# Fitting a minibinder to an acidic helix

How can a small protein hold on to a surface where negative charges sit beside an exposed aromatic ring? Charged groups give up water reluctantly unless offered a partner, while a ring prefers nonpolar cover. This site, on a DUF302 domain-containing protein from Gammaproteobacteria, presents both. All structures and binding outcomes here are computed, and none comes from an assay.

Target sequence: MRQILLVLILLVSSAAPAGEPYPSAESLDAATKRYIVSSEKPYDDVLEDLEFSISQHNYRITGRNQIGNAIAQSENIDFQKSTIVHFCNLQAAKEIYDINPDFLLHMPCRMTLREVQGSVIIEARLVPENDPALKQISLRINAMMRSIADYAAE

Starting binder, 65 residues: KPTREEKREIYRERILAYYRENDPDGTKLAAFKELFSKYDPLDYGDNSPETLALRDLIDEAYSPQ

Modelled complex:
Amino acid sequence: MRQILLVLILLVSSAAPAGEPYPSAESLDAATKRYIVSSEKPYDDVLEDLEFSISQHNYRITGRNQIGNAIAQSENIDFQKSTIVHFCNLQAAKEIYDINPDFLLHMPCRMTLREVQGSVIIEARLVPENDPALKQISLRINAMMRSIADYAAE
Amino acid sequence: KPTREEKREIYRERILAYYRENDPDGTKLAAFKELFSKYDPLDYGDNSPETLALRDLIDEAYSPQ
């Protein structure tokens, strides 16, 4: 009876677990990178150039959250300026969604702008590049986001 | 790199191109004029080149001559 039980344990121990056919949402997030540049231009000039460059790429701003101003007003204090910008192109969004709807977590494109000690930091959350079906689209979007950030900082 | 005034003109040309293709009877532009008469973007701190270009076109379309 112990030898039969040991054989069953060895068979269970040698069984390979079943894998998922595509990356999990957590796996996609772990592949996400960010792009950071700084500028010595005034905050409002960086923001204006950021928004202009988004428009020049045929993307539309879908949201602006001026977090720094909201904190300053809520607390009745001076606070460093900061803005979260969301932007989208619906044709690009549909192309991605038709290939892999799980990618929705990484849409729309998101960039942030914040004052730091007389400089302005521009940050882009890059989309994952680890889905083979979306690789070329992800590379194109990430190249675009780097170009937008560089233009804004210049 | 374009100046703020050059950006305003670039936005103007894009807005004109959009309305030529998508608003042949002027209905959408008229709706924007009515909205701006109630909610002036300058009162909300929005003086971006794009907003100013849109205001310019709305003002021109409805200015008395």

A target helix carries the acids E48 and D49, the aromatic F52, and the polar S55 and Q56. The binder meets them mainly with its N-terminal loop and first helix. Each trial mutates the running best, initially this starting design.

## Trial 1: K1R/P2E/Y11N

Q: Binder K1 forms a salt bridge with target D49, rests against Y151 and hydrogen-bonds to the backbone of Y151 and E154. Binder P2 and Y11 both lie against target F52, and Y11 also meets S55. In which direction does K1R/P2E/Y11N shift predicted affinity?

A: Sharply downward. The variant has no reliable docked position. Swapping two rings for polar side chains may uncover F52, but the three mutations cannot be judged separately.

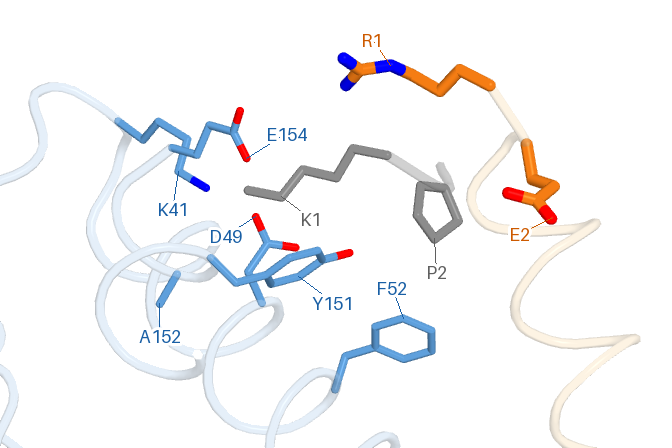
K1R and P2E laid onto the earlier pose near target D49, F52 and Y151, with old side chains gray, new ones orange and target residues blue. Throughout, dashed lines are the polar contacts of just the one model drawn; only those that persist from model to model count as bonds in the text.

## Trial 2: K1L/Y11F/R14N

Q: Binder K1 pairs with target D49, Y11 leans on target F52 and S55, and R14 hydrogen-bonds to target S55 and Q56. How does K1L/Y11F/R14N stack up against the running best?

A: Far behind in predicted binding, with its placement uncertain. Phenylalanine preserves the ring at position 11, but the variant loses a hydroxyl and two long, positive side chains. Any of these losses could matter.

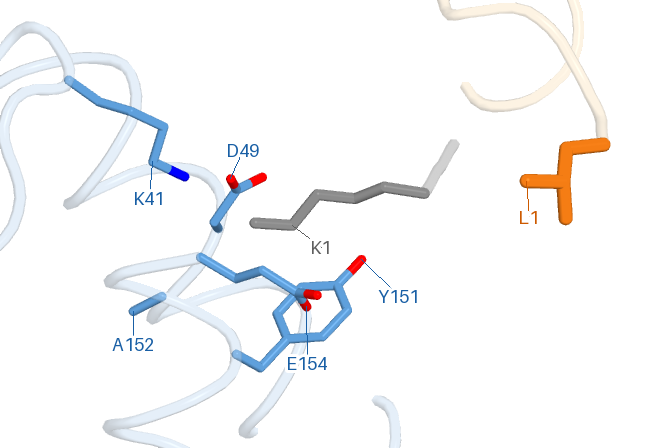
K1L laid onto the earlier pose, beside target K41, D49 and Y151.

## Trial 3: K7L

Q: Binder K7 makes salt bridges to target E48 and D49 while lying along E48 and F52. Is the binder with K7L expected to be weaker or stronger?

A: Much weaker, and no dependable complex emerges. Lysine has a hydrocarbon stem suited to a ring and a charged tip suited to acids. Leucine supplies only the hydrocarbon, probably leaving both acids short of a partner.

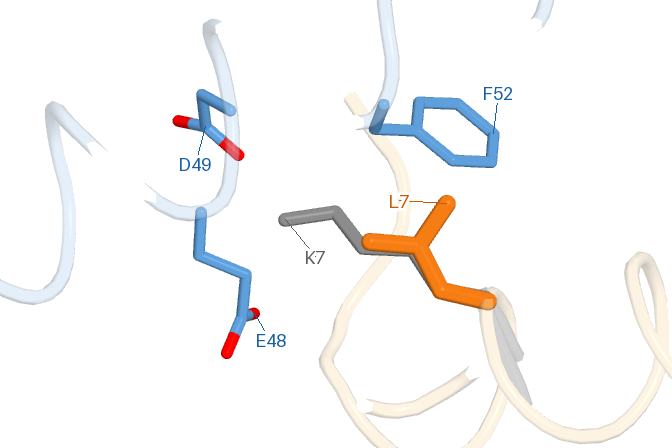
K7L laid onto the earlier pose, facing target E48, D49 and F52.

## Trial 4: K7Y

Q: The same binder lysine, between the target's two acids and F52, now becomes an aromatic residue. Should K7Y be avoided?

A: Yes, predicted binding drops steeply, and the docking is unresolved. Tyrosine could in principle stack with F52, but it is bulky and neutral. Together with K7L, this suggests that nonpolar contact cannot replace the salt bridges.

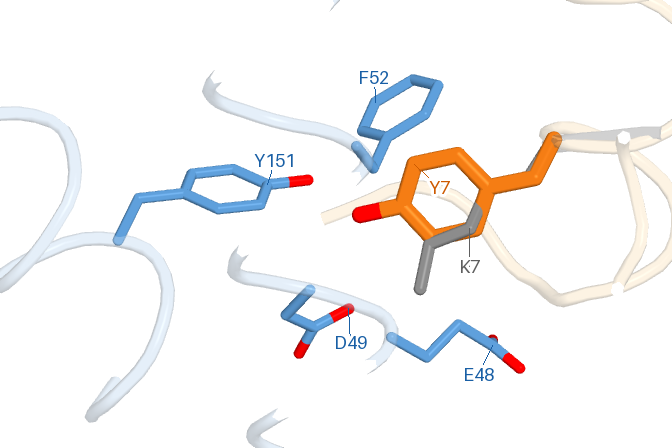
K7Y laid onto the earlier pose, among target E48, D49, F52 and Y151.

## Trial 5: K1R/K7V/Y11G

Q: Binder K1 and K7 share target D49, while K7 and Y11 share target F52. Can K1R/K7V/Y11G be regarded as beneficial?

A: No, it is predicted to be highly detrimental, with no credible binding geometry. Valine removes the charge at position 7, and glycine removes the ring at 11 while possibly loosening the helix. The effect of arginine remains hidden among these changes.

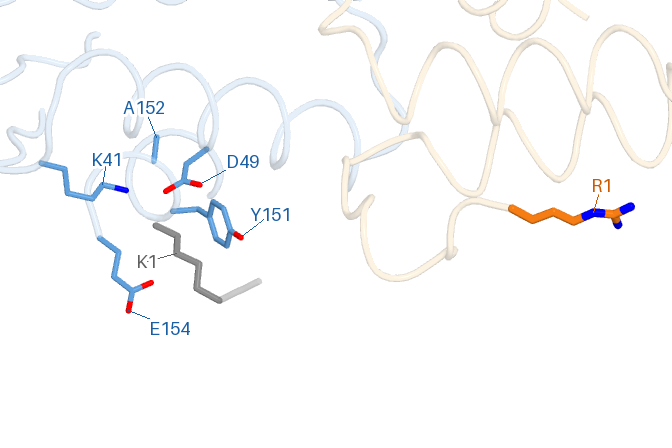
K1R laid onto the earlier pose, near target D49, Y151 and E154.

## Trial 6: K1Y/I10L/R14Y

Q: Binder K1 bridges to target D49, I10 touches target F52, and R14 bonds to target S55 and Q56. Is K1Y/I10L/R14Y a stronger binder than the running best?

A: No, it is predicted to be far weaker and cannot be placed with confidence. Two flexible, positive side chains become stiff, neutral rings, which may suit this acidic face poorly. Even the conservative I10L could contribute, since it moves a branch next to F52.

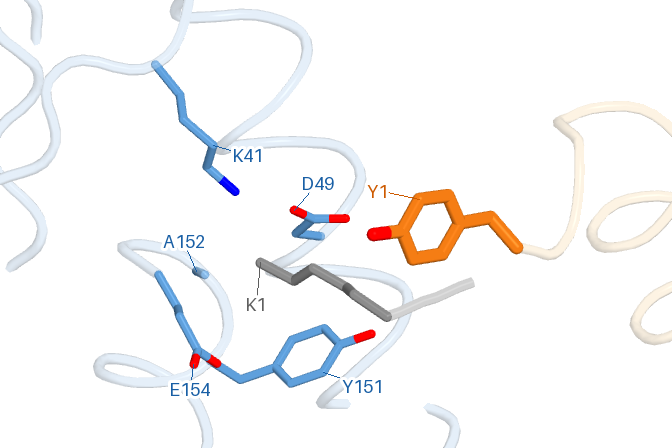
K1Y laid onto the earlier pose, alongside target K41, D49 and Y151.

## Trial 7: K1L/K7R/Y11Q

Q: Binder K1 and K7 engage the target's acids, and Y11 covers part of target F52. Which way does K1L/K7R/Y11Q move expected affinity?

A: A long way down, leaving no trustworthy contacts to examine. Keeping a positive charge at position 7 is not enough in this combination. Arginine may fit badly, or the losses at positions 1 and 11 may be responsible.

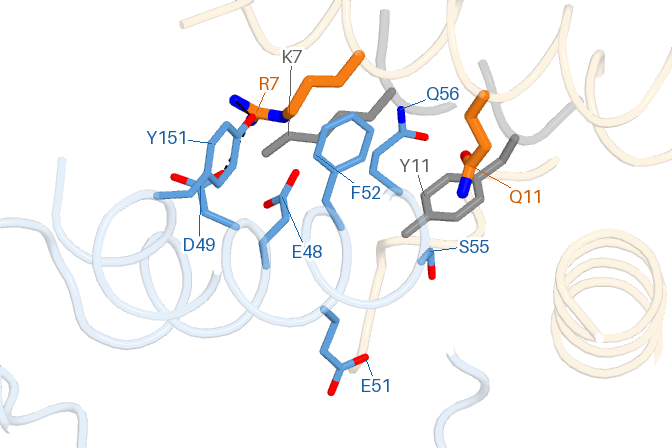
K7R and Y11Q with target E48, D49, F52 and S55.

## Trial 8: K7M/I10L/R14S

Q: Binder K7 pairs with target E48 and D49, I10 sits on target F52, and R14 reaches target S55 and Q56. How does K7M/I10L/R14S compare with the running best?

A: It trails badly in predicted binding, and its orientation is in doubt. Methionine resembles lysine's stem without the charge, so the result fits the earlier substitutions at position 7. Serine's short reach at 14 is another possible cause.

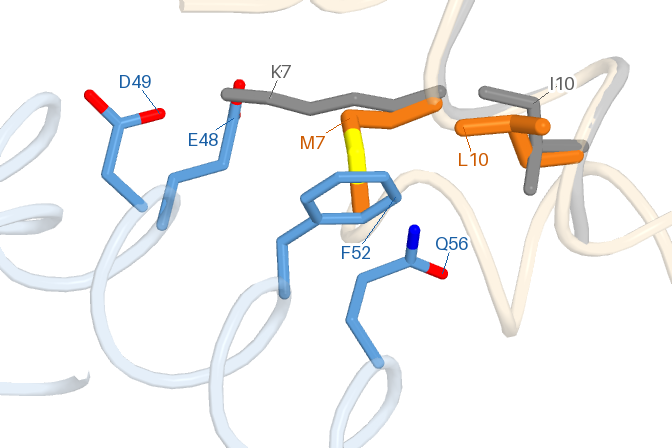
K7M and I10L laid onto the earlier pose, near target E48, D49, F52 and Q56.

## Trial 9: K1M/K7Y/R14Q

Q: Binder K1 and K7 make salt bridges to the target helix, and R14 hydrogen-bonds farther along it. Weaker or stronger: the modelled binding of K1M/K7Y/R14Q?

A: Far weaker, without a convincing bound arrangement. Three positive charges disappear together. K7Y already does severe damage alone, so we learn only that the other two mutations do not rescue it.

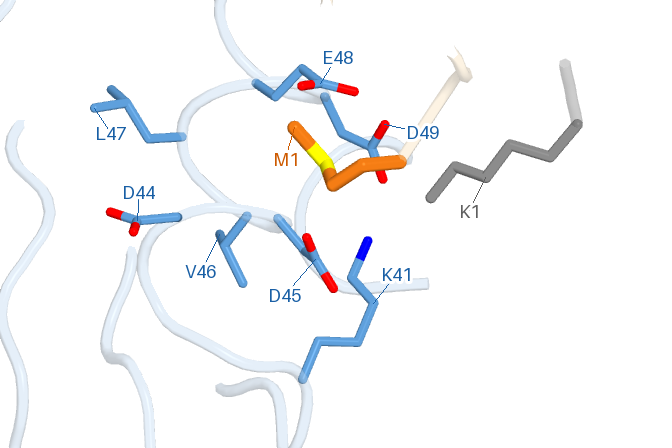
K1M laid onto the earlier pose, near target K41, E48 and D49.

## Trial 10: K1D/Y11Q/R14K

Q: Binder K1 pairs with target D49 but also lies near the like-charged target K41. Binder Y11 contacts target F52 and S55, and R14 bonds to target S55 and Q56. Is K1D/Y11Q/R14K a combination to avoid?

A: Yes, predicted binding falls heavily, and no secure pose is found. Aspartate might please K41 but would repel D49. The lost ring at 11 and the altered tip at 14 offer other explanations.

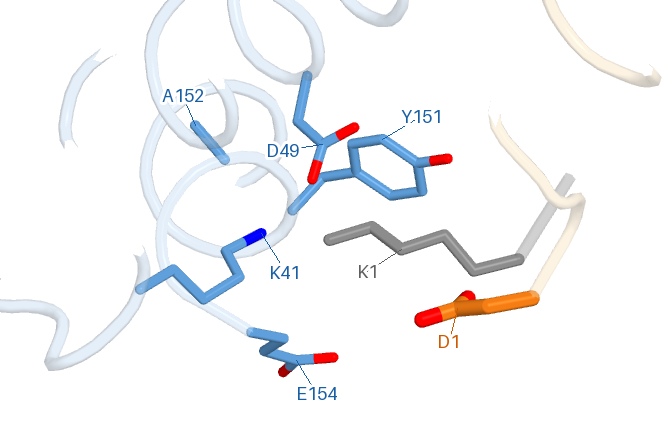
K1D with target K41, D49, Y151 and E154.

## Trial 11: A31R/S37A/S63G

Q: Binder A31 and S37 lie in the second helix, and S63 in the C-terminal loop. None keeps a steady contact with the target. Is A31R/S37A/S63G beneficial for engagement?

A: Yes, predicted binding improves, and this variant becomes the running best. The new residues make no steady target contact either, but binder Y11 gains a hydrogen bond to the backbone of target F52. The effect is probably indirect: alanine favors helices, glycine frees a loop, and arginine adds positive charge. No one mutation can take the credit.

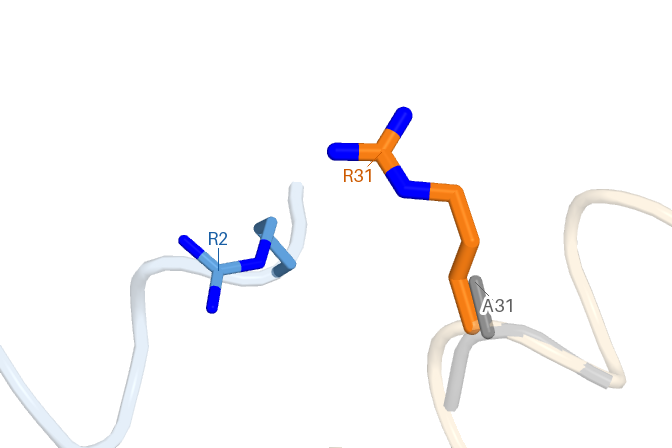
A31R and target R2, with the old binder laid onto the new pose.

## Trial 12: Y18H

Q: Binder Y18, in the first helix, only grazes target R60. Does Y18H give a stronger binder than the running best?

A: No, the two are about equivalent in the prediction, and the mutation is not kept. H18 has no lasting contact with the target, suggesting that the tyrosine's light touch contributes little.

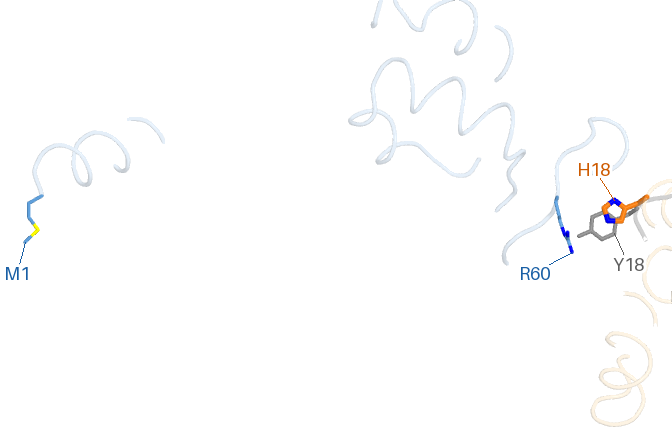
Y18H with target M1 and R60.

## Trial 13: R4L

Q: Binder R4, early in the first helix, forms a salt bridge with target E48. Predict the direction in which R4L shifts affinity.

A: Downward, with a large drop expected and no well-defined complex. Leucine suits a helix but cannot pair with a carboxylate. Binder K7 alone apparently does not satisfy E48.

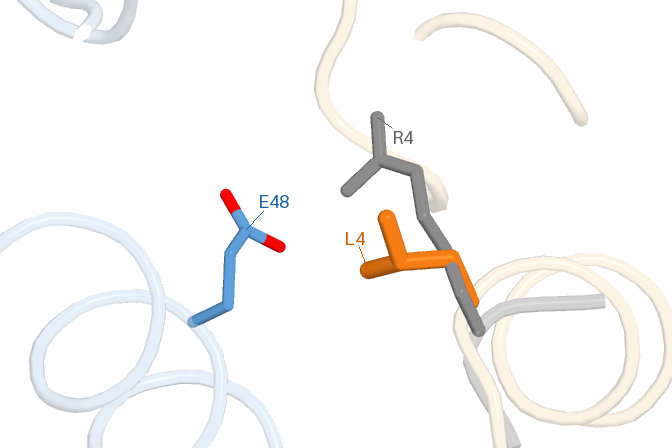
R4L opposite target E48.

## Trial 14: R4N

Q: The binder arginine that pairs with target E48 now becomes a small polar residue. How does R4N stack up against the running best?

A: Far behind in computed binding, again without a reliable placement. Asparagine can donate hydrogen bonds, but it is short and uncharged. The two substitutions together suggest that position 4 needs positive charge, reach, or both.

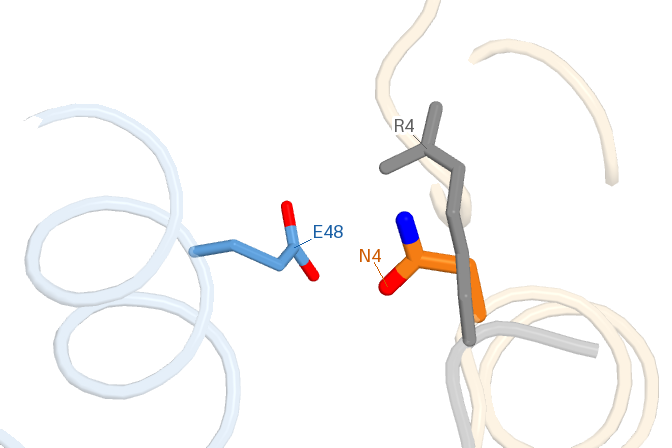
R4N opposite target E48.

## Trial 15: Y18D

Q: Binder Y18 brushes the positively charged target R60. Is the binder with Y18D predicted to be weaker or stronger?

A: Weaker, so the running best stays. D18 does form a salt bridge with R60, the pose shifts, and binder R4 gains close contact with target E48. These gains do not explain the decline. Since histidine is tolerated, the cost may lie with aspartate itself, which is a poor helix former, or with the shifted pose.

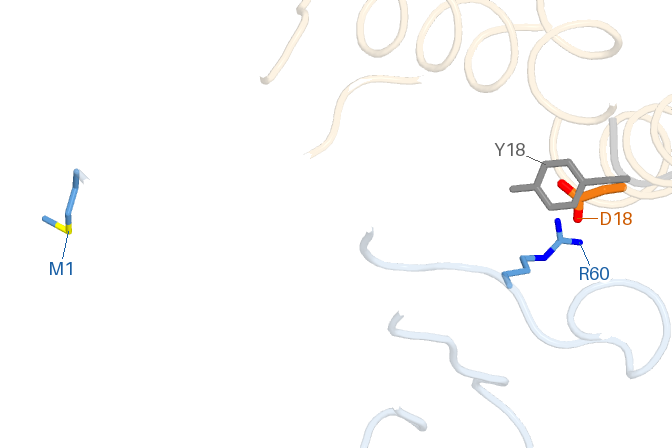
Y18D with target M1 and R60.

## Trial 16: F32N

Q: Binder F32 is a large hydrophobic residue in the second helix, with no steady target contact. Should F32N be avoided?

A: No, it greatly boosts predicted binding and joins A31R/S37A/S63G in the running best. N32 makes no steady target contact, yet the pose shifts. Binder L42 settles against target E48, and binder Y44 against target L47 and E48. Meanwhile, binder Y11 and R14 lose their contacts with target S55. Removing the ring may let the binder rearrange and bring its middle loop onto the target.

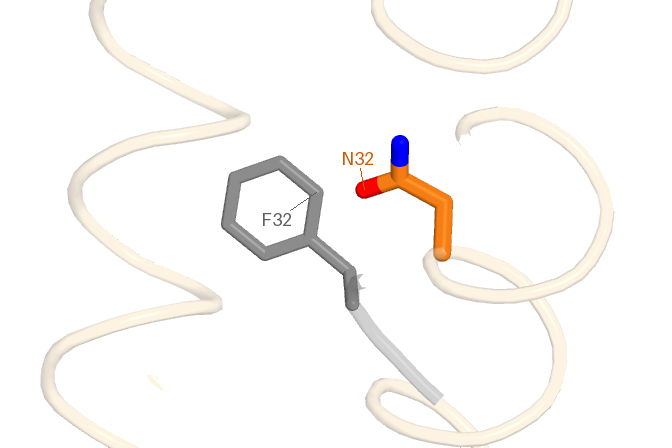
F32N, with the old binder laid onto the new pose and no target residue close enough to draw.

## Trial 17: I15A

Q: Binder I15 sits in the first helix without a steady target contact. Can I15A be regarded as beneficial?

A: Yes, predicted binding improves, and the mutation is kept. A15 is likewise out of steady contact, so the interface offers no direct explanation. Alanine's preference for helices, or its smaller bulk, may help the binder settle.

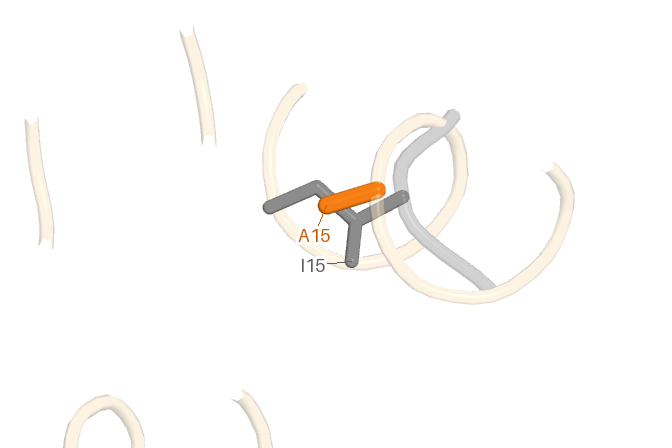
I15A, with no target residue close enough to draw.

## The resulting design

The overall best carries I15A/A31R/F32N/S37A/S63G. It is predicted to bind far better than the starting design, with a confidently modelled interface.

Final sequence: KPTREEKREIYRERALAYYRENDPDGTKLARNKELFAKYDPLDYGDNSPETLALRDLIDEAYGPQ

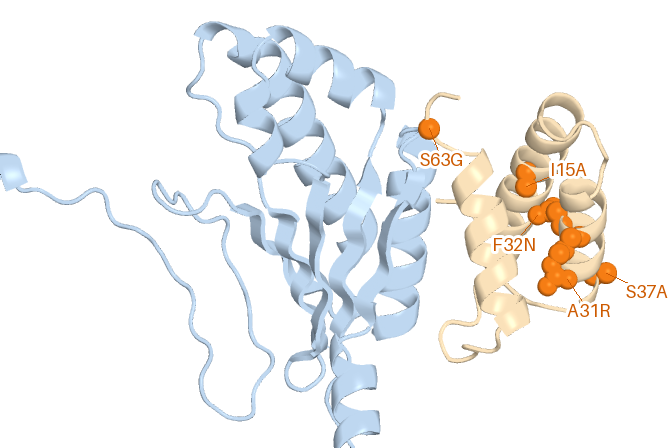
The whole final complex, with the target pale blue, the binder pale orange and side chains that differ from the start shown as orange spheres.

## What this target wants from a binder

The predictions favor long, positive side chains facing the target's acids: binder R4 for E48, and K7 for both E48 and D49. Single mutations support these two positions most directly. Binder K1 also pairs with D49, while P2, I10 and Y11 give target F52 nonpolar cover, and R14 now hydrogen-bonds to target N58. These five change only in combinations, so their individual importance is uncertain.

The final model also favors a broad footprint. Binder L42 and Y44 lay hydrophobic and aromatic surfaces against the target helix around E48. Binder D59 pairs with target R64, and the binder's tail hydrogen-bonds to target N58 and R60, although no trial tests these contacts directly.

The predictions argue against neutral replacements at binder positions 4 and 7, and against aspartate at 18 despite its salt bridge. They favor preserving the charged and aromatic contacts while adjusting residues outside the interface, notably with asparagine at 32 and alanine at 15.